# Side-chain changes in a minibinder for a Bacteroidota cytoplasmic protein

Our target was a cytoplasmic protein from Bacteroidota, or possibly one domain of it.

Target sequence: MNEILKEIITTPMPYGKYRETMIADLPLYYLEWFSSQGFPKGKLGMLLSTTFEIKTNGLQEIIDKLKTL

Starting minibinder: NIYRPIARFIHGAIREVVRNEGLDRRRMRAIYEAAKIILRKVERAERAQVGPPKGEEEREIRRDRKTLRIELEIFLELYELFLA

A model of the two together, with the target as the first chain:
Amino acid sequence: MNEILKEIITTPMPYGKYRETMIADLPLYYLEWFSSQGFPKGKLGMLLSTTFEIKTNGLQEIIDKLKTL
Amino acid sequence: NIYRPIARFIHGAIREVVRNEGLDRRRMRAIYEAAKIILRKVERAERAQVGPPKGEEEREIRRDRKTLRIELEIFLELYELFLA
């Protein structure tokens, strides 16, 4: 079952400057930093890279639409 | 490489679902079924990657493949949420 989109709006960042901020709400510059260094392995990396892809490709409206569910 | 054109096509399908303008449900179902097959192939290719990439061409292929996997996963979840 693929639930990555639901997870980015319900999963808090576990550490760092934006600890406790939902991953979907992380600012682009922060996600760009992860992209340049390599996203973490595992679930967190999947959520961060998915959010990065959404925000860098003009797909923010997905996040906005999901939040109305 | 083959991953980039497929990713662009899937990106367009994502936008069609999100915007829900002139949506052809039969076409979207066909894309959904194809996307599941392509995702399995992409995941298999990613599992077959060993060691660091052997030059810039392989690095680019791995990046484009990862982008495609992410866009496929986005599309599949959107389809299941809004069209299934």

Every structure and outcome here was predicted by computation, and none was measured.

## L76I

We began in the binder's third helix, with L76I. The starting design, our first baseline, had no reliable placement on the target, so L76 had no contacts to describe. Bearing L76I, the binder was predicted to bind with about unchanged strength. Its placement was still uncertain, so we learned little, and leucine stayed.

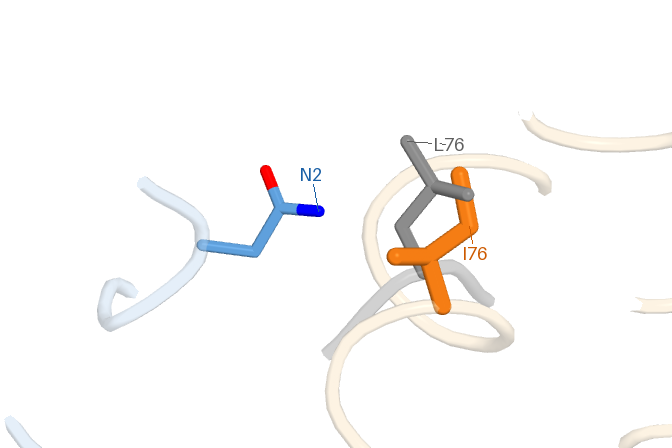
L76I near target N2, with the old side chain in gray, the new one in orange and the target in blue. Dashes in these pictures mark polar contacts in a single prediction; a bond that most other predictions lack is treated as absent in the text.

## E71L

On the same helix, E71L replaced a charged glutamate, whose contacts were likewise unknown, with a hydrophobic leucine. The change was predicted to help binding greatly, and this variant became the baseline.

The binder now took up a well-defined position, yet L71 only grazed target L59. So light a contact hardly explained the gain. Perhaps what mattered was removing a charge from beside a hydrophobic surface and the target's acidic E53.

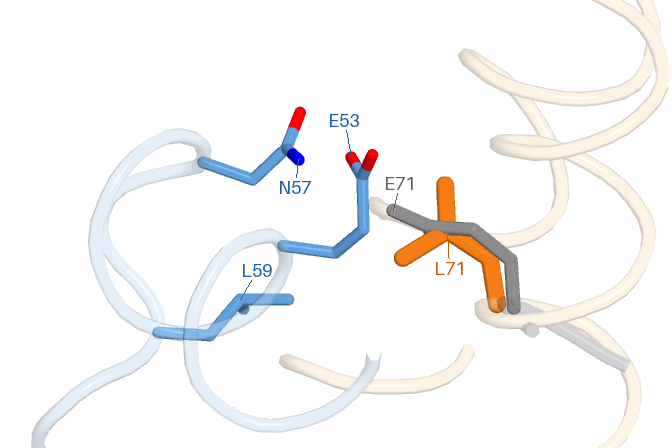
E71L with target E53, N57 and L59.

## E77N

Next came E77N. Binder E77 lay against target N2, E3, I4 and L5, and hydrogen-bonded to the backbone of I4, L5 and K6. In simulations of the complex, the variant was predicted to bind far less favorably than the baseline.

Asparagine bonded to the backbone of target N2 and touched only N2 and L5, while binder F82 lost target L66. Why might glutamate suit this spot? A target helix began here, and a helix's first turn exposes backbone NH groups that welcome a negative charge. The shorter, neutral asparagine probably could not cap it.

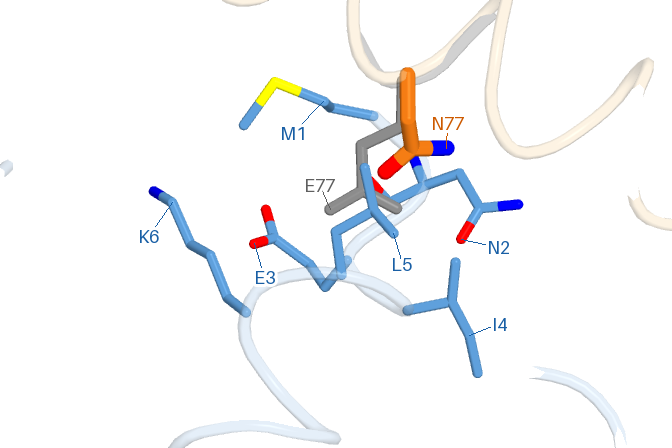
E77N beside target residues M1 through K6.

## I14L

In the binder's first helix, I14L altered a residue that rested on target L59 and I62. With this substitution, the binder was predicted to bind much less strongly. Leucine kept L59 but lost I62. Binder V18 picked up I62, but lost its backbone hydrogen bond to target K65. Since leucine and isoleucine are the same size, the likely issue was shape.

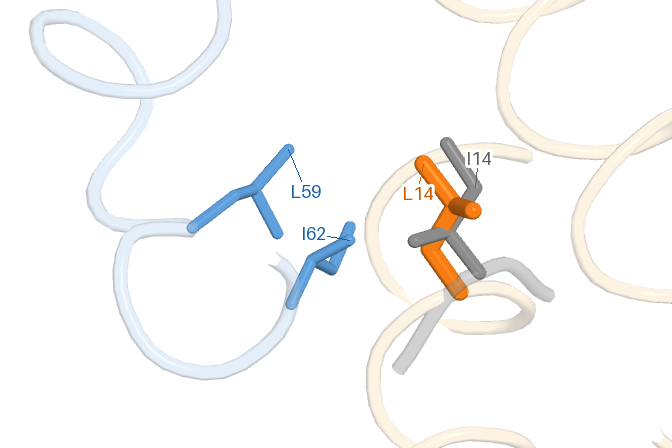
I14L with target L59 and I62.

## E77Y

E77Y put an aromatic ring in place of the glutamate that bonded to the target backbone at I4, L5 and K6. The change hurt predicted binding badly. Tyrosine touched target N2 and L5 without those hydrogen bonds. Further off, binder I70 lost target S49, binder I74 lost target T50, and binder V18 lost its bond to target K65. The ring may have shifted the whole binder.

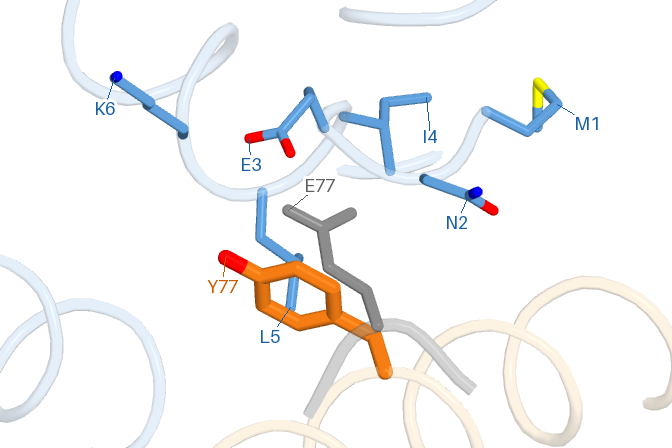
E77Y beside target residues M1 through K6.

## I70K

I70K brought a charge to a third-helix position that sat against target S49, T50 and E53. In the modelled complex, this variant was expected to bind less favorably than the baseline.

Lysine kept those neighbors and added hydrogen bonds to S49 and T50, and binder V18 gained target I62. The contacts alone thus did not explain the loss. Possibly the new bonds failed to repay the cost of taking lysine out of water.

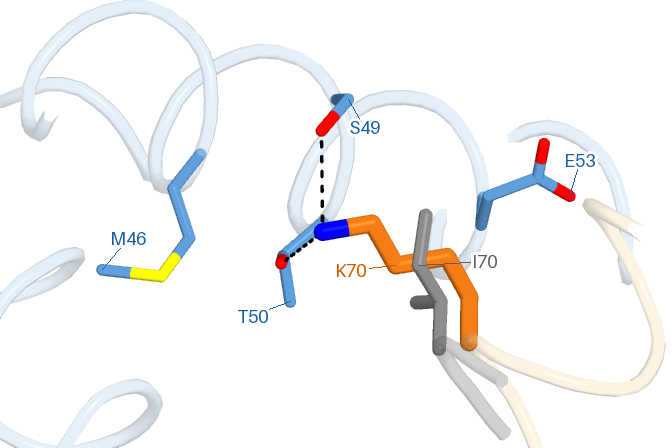
I70K with target M46, S49, T50 and E53.

## R26E

R26E reversed a charge in the binder's second helix, where arginine had no lasting contact with the target. Carrying it, the binder was expected to bind about as strongly as before. Glutamate made no lasting contact either, presumably lying too far away to matter, and we kept arginine.

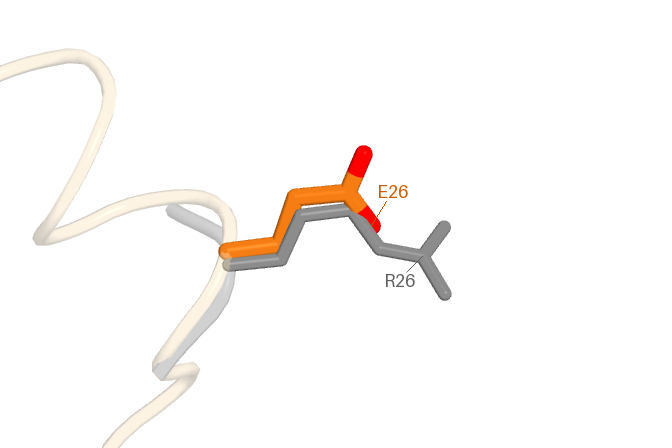
R26E, with no target residue near enough to draw.

## L76G

L76G removed a side chain that had no stable contact with the target in the baseline. The change was predicted to hurt binding severely. Glycine found no partner either, and binder F82 lost target L66. The effect was probably indirect: glycine favors helices poorly and, unlike leucine or isoleucine, offers no bulk to support the binder's own fold.

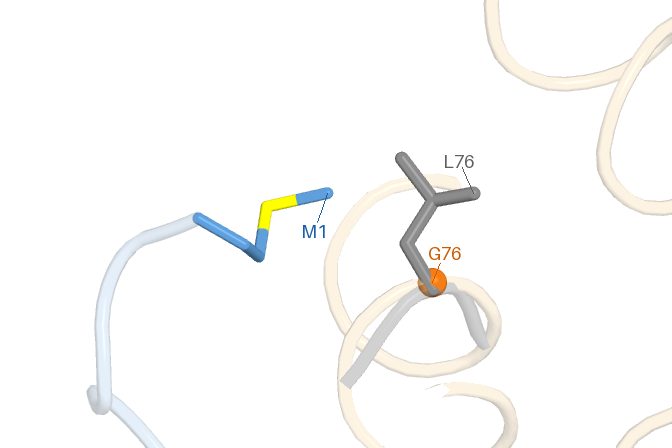
L76G with target M1.

## F82A

Near the binder's C-terminus, F82A cut back a ring that lay across target K65, L66 and L69. In simulations, the variant was predicted to bind far less favorably than the baseline. Alanine held none of those contacts, and binder V18 lost its backbone bond to target K65. This patch seemed to need a large hydrophobic side chain to reach it.

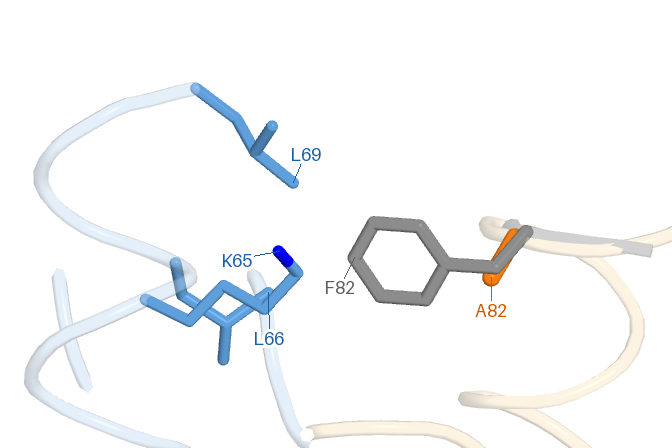
F82A with target K65, L66 and L69.

## H11Y

Back in the first helix, H11Y replaced a histidine that hydrogen-bonded to the backbone of target N57 and leaned on target L59. Bearing tyrosine, the binder was predicted to bind much less strongly. Tyrosine preserved those interactions and also pressed against N57, so the contacts gave no clear reason. The larger rigid ring may have been hard to accommodate.

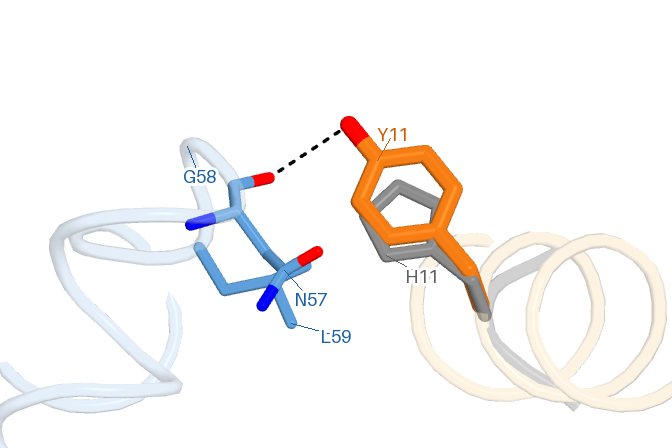
H11Y with target N57, G58 and L59.

## E77F

E77F set a purely hydrophobic ring where glutamate had met the target from N2 to K6. The change sharply hurt computed binding. The binder could no longer be placed with confidence, so there were no new contacts to read. Like asparagine and tyrosine, phenylalanine lacked the carboxylate that apparently anchored this site.

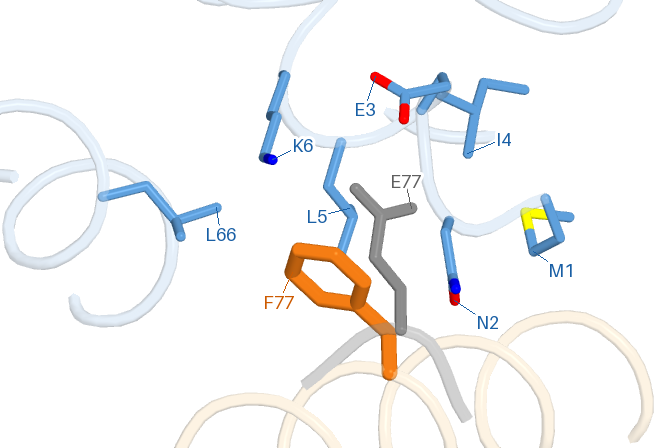
E77F with target M1 through K6 and L66.

## L78I

One position along, L78I changed a binder leucine that nestled against target L5 and I62. The variant was predicted to bind less favorably than the baseline. Isoleucine only brushed those residues, and binder F82 lost target L66. Moving the branch toward the backbone likely left less bulk where the target could meet it.

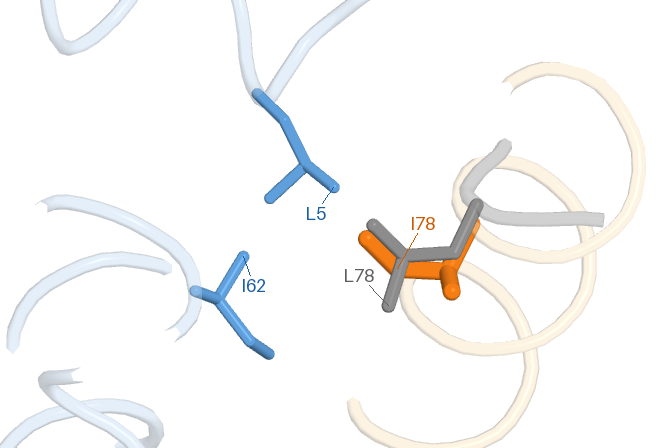
L78I with target L5 and I62.

## E80L

E80L replaced a third-helix glutamate that touched target M1. With leucine there, the binder's predicted strength was about unchanged, and the baseline stood. Leucine made no persistent contact, which suggested that touching the very tip of the target chain was worth little.

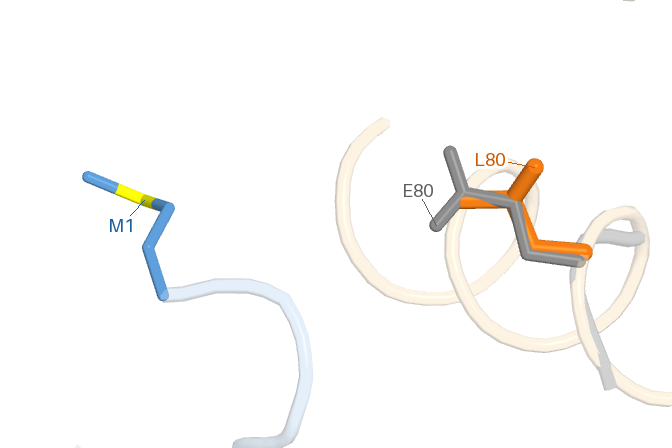
E80L with target M1.

## V18K

V18K put a long, charged side chain on the first helix, where valine touched target E61 and made a backbone hydrogen bond to target K65. The change was predicted to hurt binding greatly. No dependable arrangement of the complex remained. Lysine may have been too long for the space, or been repelled by target K65.

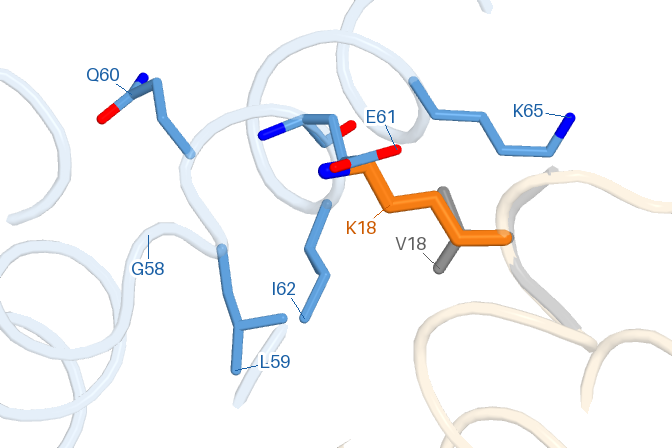
V18K laid onto the baseline's pose, with target G58 through I62 and K65.

## I74V

I74V trimmed a methyl group from a third-helix residue that contacted target L5, T50 and I54. In simulations, the variant was predicted to bind about as favorably as the baseline, which we retained. Valine kept only L5, so the contacts with T50 and I54 appeared dispensable at this position.

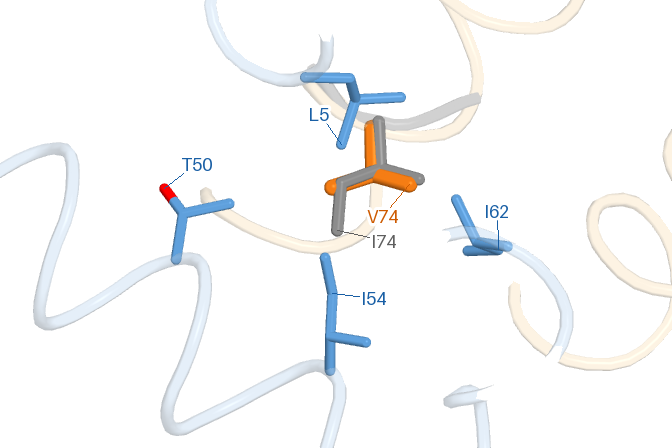
I74V with target L5, T50, I54 and I62.

## I14V

I14V made the same trim in the first helix, where isoleucine met target L59 and I62. Bearing valine, the binder was predicted to bind less strongly.

Valine still touched L59 and I62, while binder H11 gained packing against target N57 and binder V18 reached target I62. That did not account for a loss. Taken with the larger drop for leucine, it suggested that both isoleucine's branching and its full volume mattered.

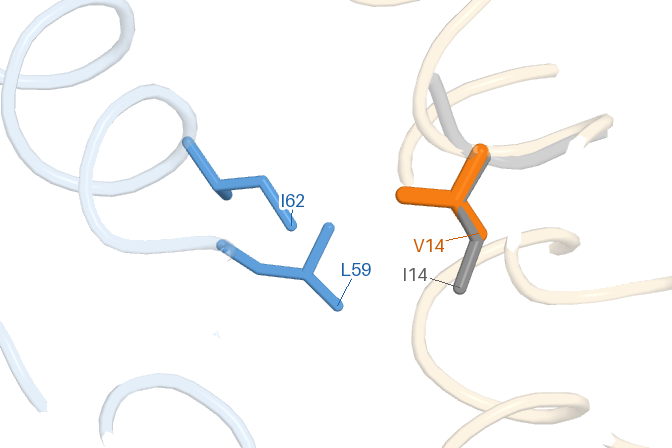
I14V with target L59 and I62.

## H11K

H11K offered a flexible, positive side chain in place of the histidine that bonded to target N57's backbone and touched target L59. The change helped predicted binding, and E71L+H11K became the baseline.

Lysine hydrogen-bonded to N57 and lay along N57 and L59. Binder R15 gained a bond to the backbone of target N57, and binder V18 gained target I62. A flexible chain may have let the first helix settle in a way that neither histidine's ring nor tyrosine's allowed.

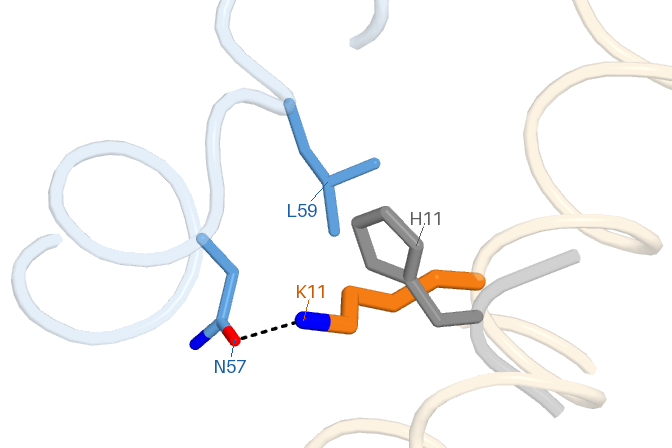
H11K with target N57 and L59.

## E77Y alongside H11K

E77Y was then made on the new baseline, where glutamate touched target N2 through L5 and bonded to the backbone of I4 and L5. In the simulated complex, the variant was predicted to bind less favorably than that baseline. Tyrosine touched only target L5, and binder V18, I74 and F82 lost target I62, T50 and L66, respectively. Once again, the missing helix cap was the likely cause.

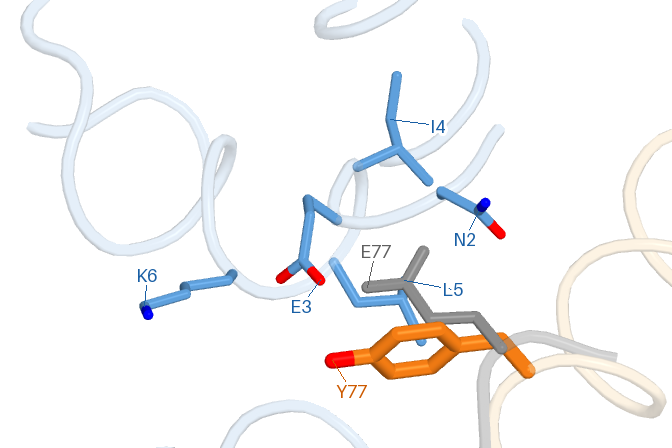
E77Y beside target residues N2 through K6.

## E71L+H11K

The best design overall carried E71L+H11K. It was predicted to bind far better than the start, with a confidently modelled interface.

Final sequence: NIYRPIARFIKGAIREVVRNEGLDRRRMRAIYEAAKIILRKVERAERAQVGPPKGEEEREIRRDRKTLRILLEIFLELYELFLA

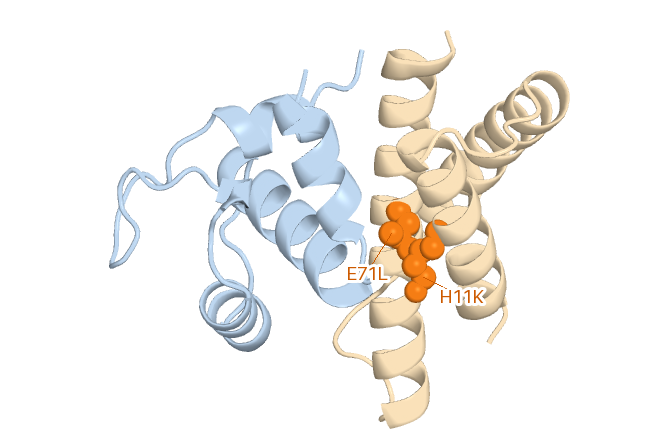
The whole final complex, with the target in pale blue, the binder in pale orange and the side chains changed by E71L+H11K as orange spheres.

So what did this target want from a binder? On the binder's third helix, the predictions favored glutamate at 77, bonding to the target backbone at I4 and L5, and leucine over glutamate at 71. Around these they favored hydrophobic side chains: I70 against target S49, T50 and E53, L78 against target L5 and I62, and the large F82 against target K65, L66 and L69. Position 74 accepted isoleucine or valine.

On the first helix, they favored lysine at 11 beside target N57, isoleucine at 14 against target L59 and I62, and valine over lysine at 18. The final model also had binder R15 and R19 in salt bridges with target E61, and binder T67 hydrogen-bonded to target E53, though no variant tested these.

Binder positions 26 and 80 tolerated the changes tried. What the predictions argued against was giving up the carboxylate at 77, putting lysine at 18 or 70 or tyrosine at 11, reshaping the side chains at 14 or 78, shrinking 82, and placing glycine in the helix at 76.